Refining a Minibinder Against an ECF Sigma Factor

The binder covers a largely helical surface on an RNA polymerase sigma-70 factor of the ECF subfamily, from Eubacteriales. Leucine and phenylalanine side chains fill much of that surface, with charged residues around them. All structures and binding outcomes here are computed predictions, not measurements.

Target sequence, possibly one domain of the protein: MKDQEFFDRVESVRKKLYAIAYPYFNSESMAVDAVDEAIYKGYLKKKQLKQPQFFETWLVRILMNVCNTKYKHYKKQVGIEELPEDASPSEIENLPLKEALMKLPEKYRQVILLKFFGGYTIVEIAELTECPQGTVATRMRKALGLLRMELEEEEVA

Starting binder, 71 residues: MTKAEKRAERVFQLAREIVEDLEAASGGKKFSPRQLDSVYNSLAGFLYARDPDEEERVELRSLIRREVYGE

The predicted pose of the binder on its target:
């Protein structure tokens, strides 16, 4: 795959990459860094992609690995409650869904993000995460239940 | 359609899917209008928070308010 073709294909999926990465972190800068790292790793590995029609799911898999690694590193650094960064231009202060997602264990958050923000089916998620379809289906049901519980508890004044 | 209207349509489609699944996960318990407003705005943020265009964000929020509260 030539460099220009690679970057053209990246631009066609870039918005989806950010949509998946942003809910992983409570930081726009971390999401941007994760997407940029995934694109860079994809660029280094572009000759390993034998069938270009799988470009999107191939790059999303790289992104998921980057996000998991960055999230684990972030949690290790944040042994102390971290204050929100100042001057978020969008003022994303009332995002109960974002807070609820961050409380989910990573494996449950992953399937929620891929289904709703990635638009993937259970079969596609199973391929992306290298898990059996039954495992993904069970994780999805559990994830939805946990997420609903977190949103219910956030309602109490 | 305007840019904000196209974005609102995507938010609405996503919101309906996730809300439907979440309500089913709790035995069909419905979200209140205020909870829906929060979910819709959260989804708009996830999809479009990076856009620096304040006018587009304001219009999108207005469209969400109309969808959730029926105005």
């Amino acid at each position: 795959m030539k460099d220009q073709e690679f970057f053209d294909r990246v631009e066609s999926v870039r918005k989806k990459l950010y949509a998946i990465a942003y809910p992983y972190f409570n930081s726009e800068s971390m999401a941007v860094d994760a997407v940029d790292e995934a694109i860079y790793k994809g660029y280094l590995k572009k000759k390993q992609l034998k069938q270009p029609q799988f470009f999107e799911t191939w790059l999303v898999r790289i992104l998921m690995n980057v996000c998991n690694t960055k999230y684990k590193h972030y949690k290790k650094q944040v042994g102390i409650e971290e204050l929100p960064e100042d001057a978020s231009p969008s003022e994303i202060e009332n995002l109960p869904l974002k807070e609820a997602l961050m409380k989910l264990p990573e494996k449950y958050r992953q399937v929620i993000l891929l289904k709703f923000f990635g638009g993937y089916t259970i079969v596609e998620i199973a391929e992306l995460t290298e898990c059996p379809q039954g495992t993904v289906a069970t994780r999805m049901r559990k994830a939805l239940g946990l997420l609903r519980m977190e949103l219910e508890e956030e309602e109490v004044a | 359609m305007t840019k904000a209207e196209k974005r609102a349509e995507r938010v609405f489609q996503l919101a309906r899917e996730i809300v439907e699944d979440l309500e089913a996960a709790s035995g069909g318990k419905k979200f209140s209008p205020r909870q829906l407003d929060s979910v819709y705005n959260s989804l708009a943020g996830f999809l479009y928070a990076r856009d620096p265009d304040e006018e587009e964000r304001v219009e999108l929020r207005s469209l969400i308010r109309r969808e959730v509260y029926g105005e």

The binder meets the target mainly through its first two helices and the loop between them. Each candidate is made from the current lead, initially the starting binder, and compared with it. Edits always refer to the binder.

Problem: Binder Leu14 touches target Phe116 and Phe117, and Leu43 touches target Leu97 and Phe117. Binder Phe46 lies among target Tyr22, Pro23, Leu97, Lys98, Leu101 and Phe117. How do L14Y, L43V and F46N together affect predicted binding strength?

Solution: Predicted strength decreases sharply, and the candidate cannot be placed reliably on the target. Valine shortens a hydrophobic contact, asparagine puts a polar group in a greasy patch, and tyrosine adds bulk. Any of these could contribute.

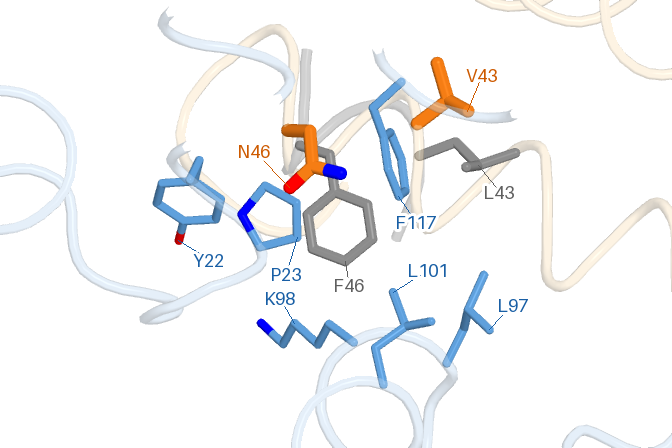
F46N and L43V near target Tyr22, Pro23, Leu97, Lys98, Leu101 and Phe117, with old side chains gray, new ones orange and target residues blue. Each close-up shows one of several predicted models, with close polar atoms joined by dashes; the text follows the consensus of the predictions, so the two can differ.

Problem: Phe31, in the binder's loop, rests against target Arg148 and Leu151. Is the target predicted to be held more firmly with F31W?

Solution: No, far less firmly, and no dependable binding arrangement emerges. Tryptophan is also aromatic, but its double ring may be too large for this spot.

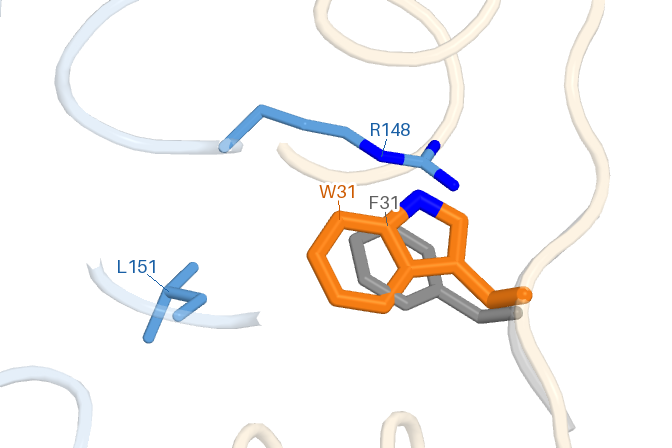
F31W beside target Arg148 and Leu151.

Problem: Binder Asp21 touches target Phe116 and Leu144, Gln35 hydrogen-bonds to target Glu155, and Phe46 occupies the patch around target Pro23 and Phe117. Judge D21E, Q35D and F46I together: does predicted binding drop?

Solution: Yes, it drops steeply, leaving the binder's position uncertain. Aspartate might repel target Glu155, and branched isoleucine might fit poorly where a flat ring sat, but the effects cannot be separated.

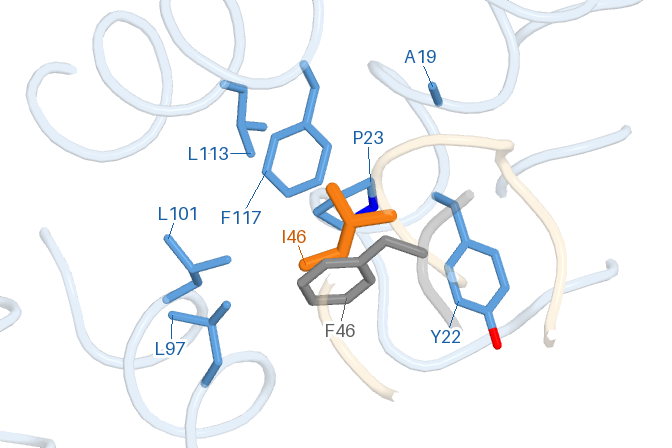
F46I, laid onto the earlier design's pose, with target Tyr22, Pro23, Leu97, Leu101 and Phe117.

Problem: Binder Lys29 forms a backbone hydrogen bond to target Arg148 and a salt bridge with Glu152. Binder Phe31 meets target Arg148 and Leu151, while Ala49 grazes target Tyr22. What is the expected impact of K29N, F31W and A49I?

Solution: Predicted binding strength decreases greatly, with no trustworthy placement. Asparagine cannot form the salt bridge, but F31W causes a large loss by itself, so this says little about the other edits.

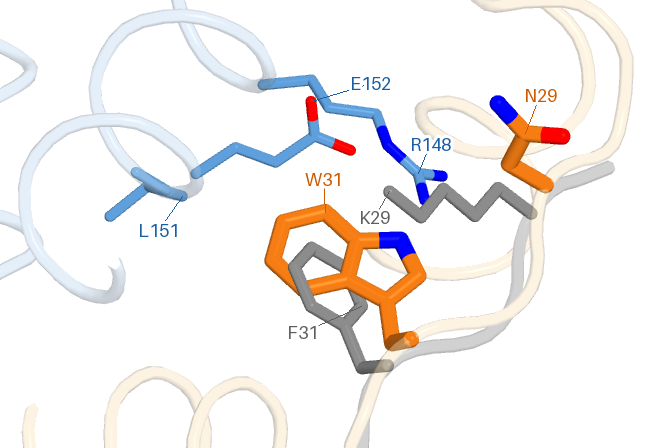
F31W and K29N beside target Arg148, Leu151 and Glu152.

Problem: Binder Glu17 lies against target Phe116, Phe46 sits in its hydrophobic patch, and Leu47 has no lasting target contact. Do E17A, F46L and L47M give a firmer modelled hold?

Solution: No, a much looser one. Ala17 and Met47 make no steady contact, and binder Leu14 loses target Phe116. Leu46 keeps target Tyr22, Pro23, Lys98 and Phe117 but misses Leu97 and Leu101. Thinner packing on both helices probably outweighs the gains: binder Ala49 against target Tyr22, and a salt bridge from binder Asp51 to target Lys98.

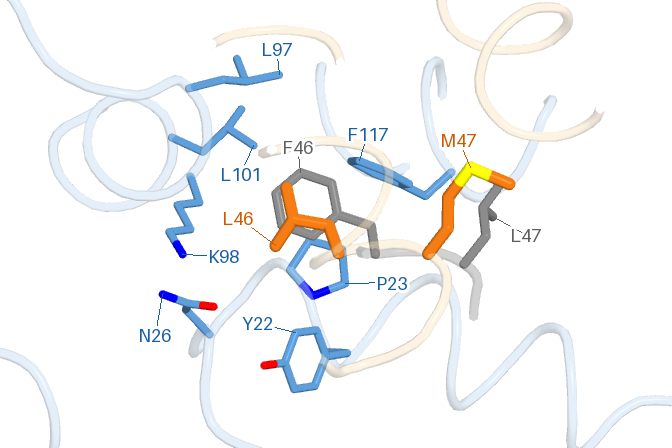
F46L and L47M with target Tyr22, Pro23, Leu97, Lys98, Leu101 and Phe117.

Problem: Ile18, on the binder's first helix, presses against target Phe116. Does I18T lower predicted binding?

Solution: Yes, it drops heavily, and the complex is no longer modelled with confidence. Threonine is branched like isoleucine but smaller and polar, which suggests that this position needs a substantial hydrocarbon side chain.

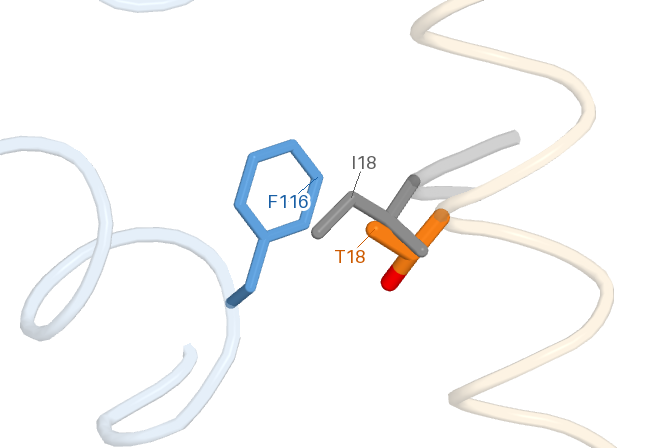
I18T, laid onto the earlier design's pose, beside target Phe116.

Problem: Binder Leu22 nestles against target Leu144, Leu147 and Arg148. What does L22Y do to computed binding strength?

Solution: It decreases markedly, and the candidate finds no convincing position. A long, rigid ring tipped with a hydroxyl probably cannot fit where leucine meets this target helix.

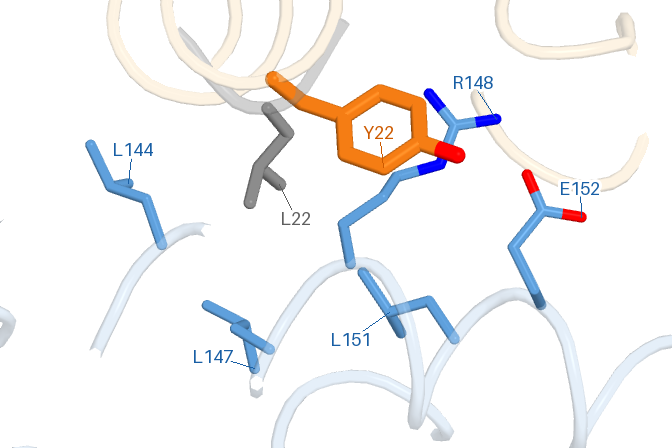
L22Y, laid onto the earlier design's pose, with target Leu144, Leu147, Arg148 and Leu151.

Problem: Take binder Leu22 again, still against target Leu144, Leu147 and Arg148. Is the predicted grip firmer with L22S?

Solution: No, it is far less firm, and placement is again unreliable. Small, polar serine would leave the target's leucines poorly covered. Together with the tyrosine result, this points to a need for a medium-sized hydrophobic residue.

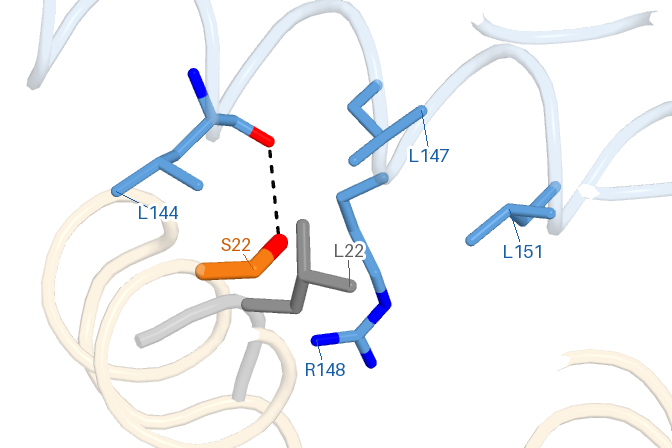
L22S with target Leu144, Leu147, Arg148 and Leu151.

Problem: Binder Ala25 touches target Leu144, Lys30 brushes target Arg148, and Gln35 hydrogen-bonds to target Glu155. Judge A25Y, K30V and Q35Y: is binding expected to drop?

Solution: Yes, it drops a long way, with no credible docked arrangement. Alanine often suits places where helices approach closely, so tyrosine at 25 may collide with the target. The other edits could also be responsible.

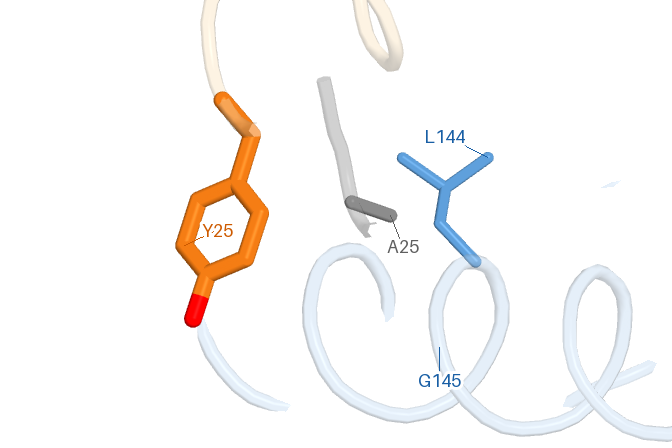
A25Y, laid onto the earlier design's pose, beside target Leu144 and Gly145.

Problem: Binder Ile18 touches target Phe116, Leu43 touches target Leu97 and Phe117, and Leu47 makes no regular contact. How do I18L, L43I and L47K change predicted binding strength?

Solution: Predicted strength increases, and this candidate becomes the current lead, carrying all three edits forward. Leu18 reaches target Leu97 as well as Phe116. Ile43 keeps only target Leu97, Lys47 skims target Ala19, and binder Phe46 loses target Leu101. Leucine's wider reach may help, as may replacing a little-used hydrophobic residue with lysine, but no edit is isolated.

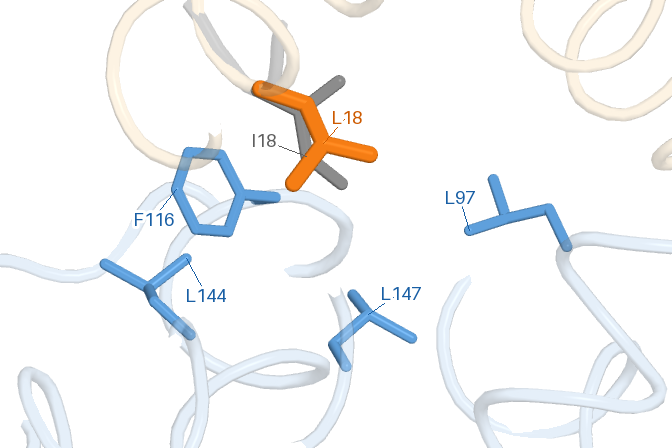
I18L among target Leu97, Phe116, Leu144 and Leu147.

Problem: In the current lead, Asp21 forms a salt bridge with target Lys115 and touches Phe116 and Leu144. Does D21R make the modelled complex firmer?

Solution: No, less firm. Arg21 keeps target Phe116 and Leu144 but loses the salt bridge, which passes to binder Glu17. Binder Leu14 also slips off target Phe116. A positive charge near target Lys115 is probably unfavorable.

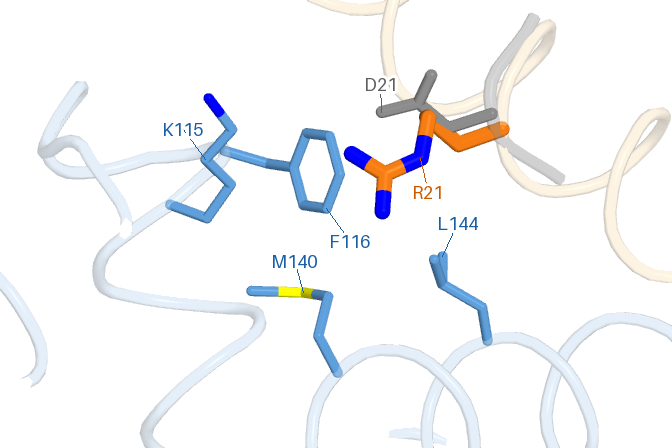
D21R with target Lys115, Phe116, Met140 and Leu144.

Problem: Binder Asp21 pairs with target Lys115, and Lys47 skims target Ala19. Binder Phe46 now touches target Pro23, Leu95, Leu97, Lys98 and Phe117. With D21E, F46Y and K47L, does predicted binding drop?

Solution: No, it holds roughly steady, and the current lead stays. Glu21 keeps its packing but loses the salt bridge, and Leu47 still only skims target Ala19. Tyr46 trades target Leu95 for Tyr22 and Leu101 and hydrogen-bonds to the backbone of Lys98. Gains and losses may cancel, or each edit may matter little.

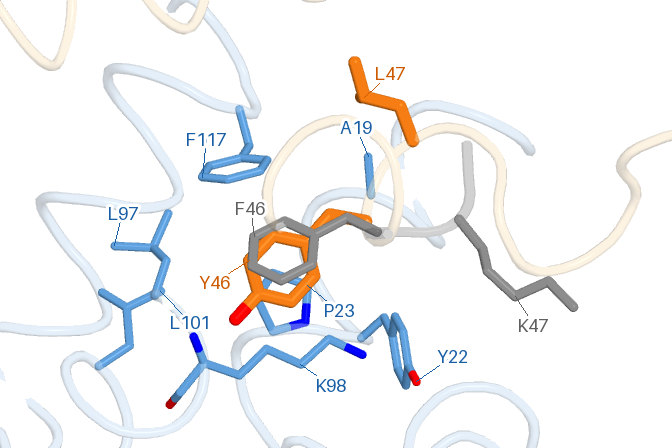
F46Y and K47L with target Ala19, Tyr22, Pro23, Leu97, Lys98, Leu101 and Phe117.

Problem: Binder Glu17 lies against target Phe116. What is the impact of E17Y on predicted binding strength?

Solution: It decreases sharply. Tyr17 makes only glancing contact with target Phe116, though binder Phe46 regains target Leu101. Glutamate's flexible chain may lie along the target ring better than another ring can, but the contacts do not fully explain so large a loss.

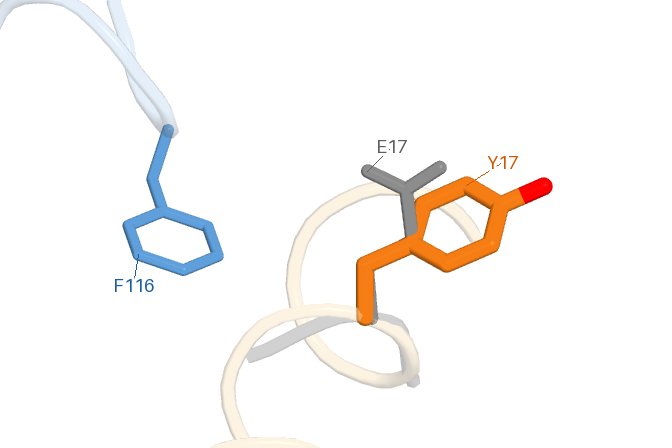
E17Y beside target Phe116.

Problem: Binder Phe31 touches target Arg148 and Leu151, Ile43 touches target Leu97, and Tyr48 has no persistent contact. Are F31L, I43A and Y48F expected to tighten the hold?

Solution: No, they are predicted to loosen it greatly. Leu31 keeps target Arg148 but loses Leu151, and neither Ala43 nor Phe48 stays in touch with the target. Binder Phe46 loses target Leu97, and Ser42 loses target Leu95. Reduced hydrophobic coverage is a likely cause, despite a new backbone hydrogen bond between binder Lys30 and target Arg148.

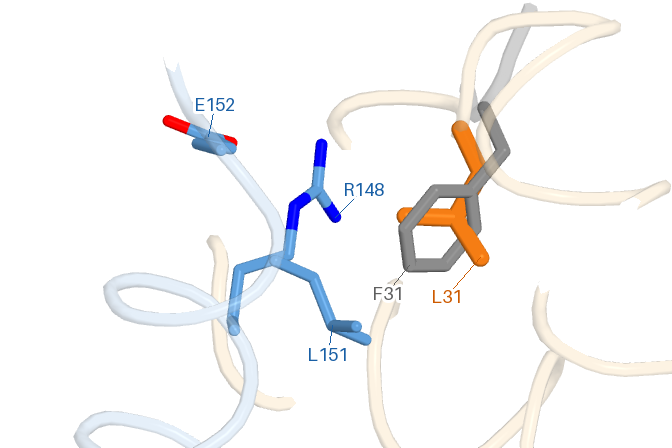
F31L with target Arg148, Leu151 and Glu152.

Problem: Binder Asp21 bridges to target Lys115 beside Phe116 and Leu144. Judge D21F: does computed binding fall?

Solution: Yes, it falls steeply, and the binder's location becomes doubtful. Phenylalanine removes the charge and adds a rigid ring. Since the candidate with glutamate also loses the salt bridge yet holds steady, crowding or loss of polarity may matter more than that bond.

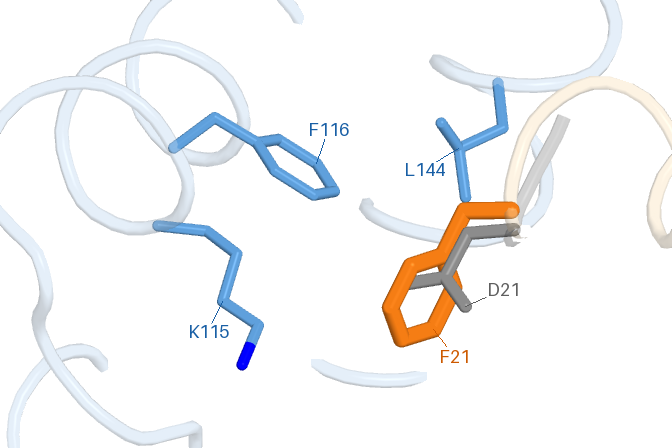
D21F with target Lys115, Phe116 and Leu144.

Problem: Binder Phe46 contacts target Pro23, Leu95, Leu97, Lys98 and Phe117. How does F46D affect modelled binding strength?

Solution: It decreases. Asp46 makes no lasting target contact, even with target Lys98 in this patch. Elsewhere, binder Asp21 loses its salt bridge, and Leu14 picks up target Gly119. A short, charged side chain appears ill suited to covering this mostly nonpolar surface.

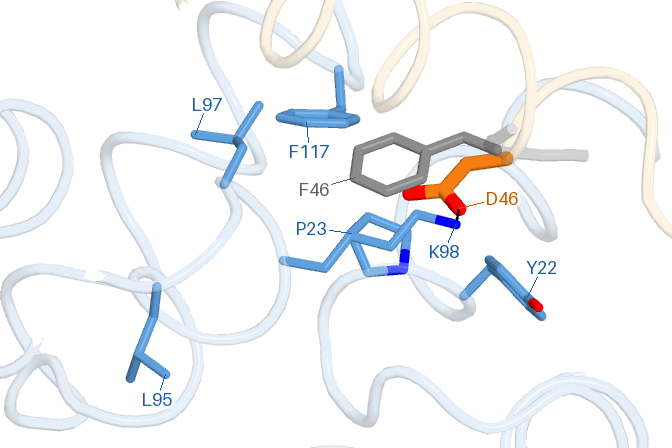
F46D with target Tyr22, Pro23, Leu95, Leu97, Lys98 and Phe117.

Problem: Glu17 sits within the binder's first helix, against target Phe116. Does E17P leave the target more firmly bound in the prediction?

Solution: No, much less firmly. Pro17 hardly reaches target Phe116, and the binder shifts. Binder Leu14 loses target Phe116 and Asp21 loses its salt bridge, although Asp51 gains one with target Lys98. Proline lacks the backbone hydrogen a helix needs, so distortion probably adds to the lost contact.

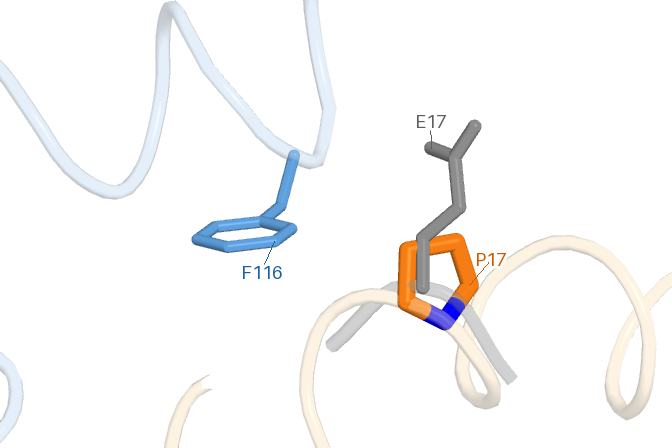
E17P beside target Phe116.

Problem: Binder Phe46 rests on target Pro23, Leu95, Leu97, Lys98 and Phe117. Judge F46M: does predicted binding drop?

Solution: No, it climbs, and this candidate becomes the current lead. Met46 keeps target Pro23, Leu97, Lys98 and Phe117 while giving up Leu95. Added contacts therefore do not explain the gain. Flexible, nonpolar methionine may simply settle into the patch more comfortably.

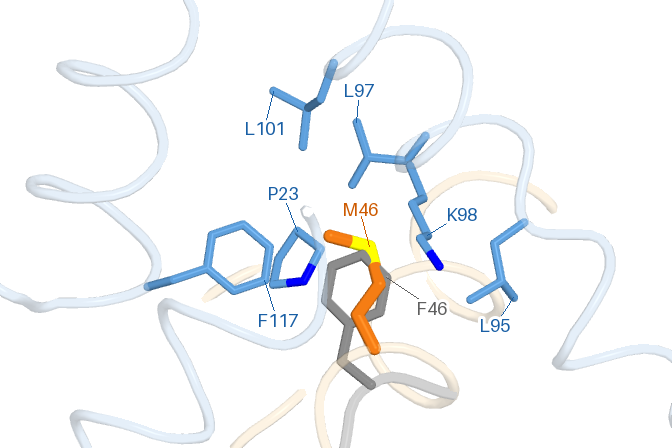
F46M with target Pro23, Leu95, Leu97, Lys98, Leu101 and Phe117.

The best design overall carries I18L, L43I, F46M and L47K. It is predicted to bind far better than the starting binder, and its interface is modelled with confidence.

Final binder: MTKAEKRAERVFQLARELVEDLEAASGGKKFSPRQLDSVYNSIAGMKYARDPDEEERVELRSLIRREVYGE

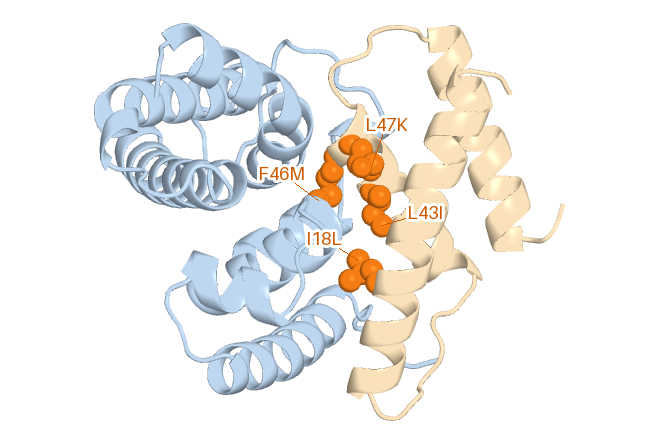
The final complex, with the target pale blue, the binder pale orange and side chains that differ from the start as orange spheres.

The predictions favor closely fitted hydrophobic side chains at the center of this interface. Binder Leu14, Leu18, Ile43 and Met46 between them cover target Leu97, Phe116 and Phe117, although leucine at 18 and isoleucine at 43 are supported only as part of a combined change. At 46, methionine is preferred to phenylalanine, and tyrosine appears tolerable. Along target Leu144 to Leu151, the predictions favor leucine at binder position 22, phenylalanine at 31 and, less certainly, a small residue at 25.

Around that center, they favor keeping binder Glu17 against target Phe116 and an acidic residue at 21 near target Lys115. The final model also has a hydrogen bond from binder Ser26 to target Arg148, and salt bridges from binder Lys29, Arg50 and Arg61 to target Glu152, Glu28 and Glu91 respectively, none tested alone. On the binder, the predictions argue against larger rings at 17, 21, 22 and 31, small polar or charged residues at 18, 22 and 46, a positive charge at 21, and proline at 17.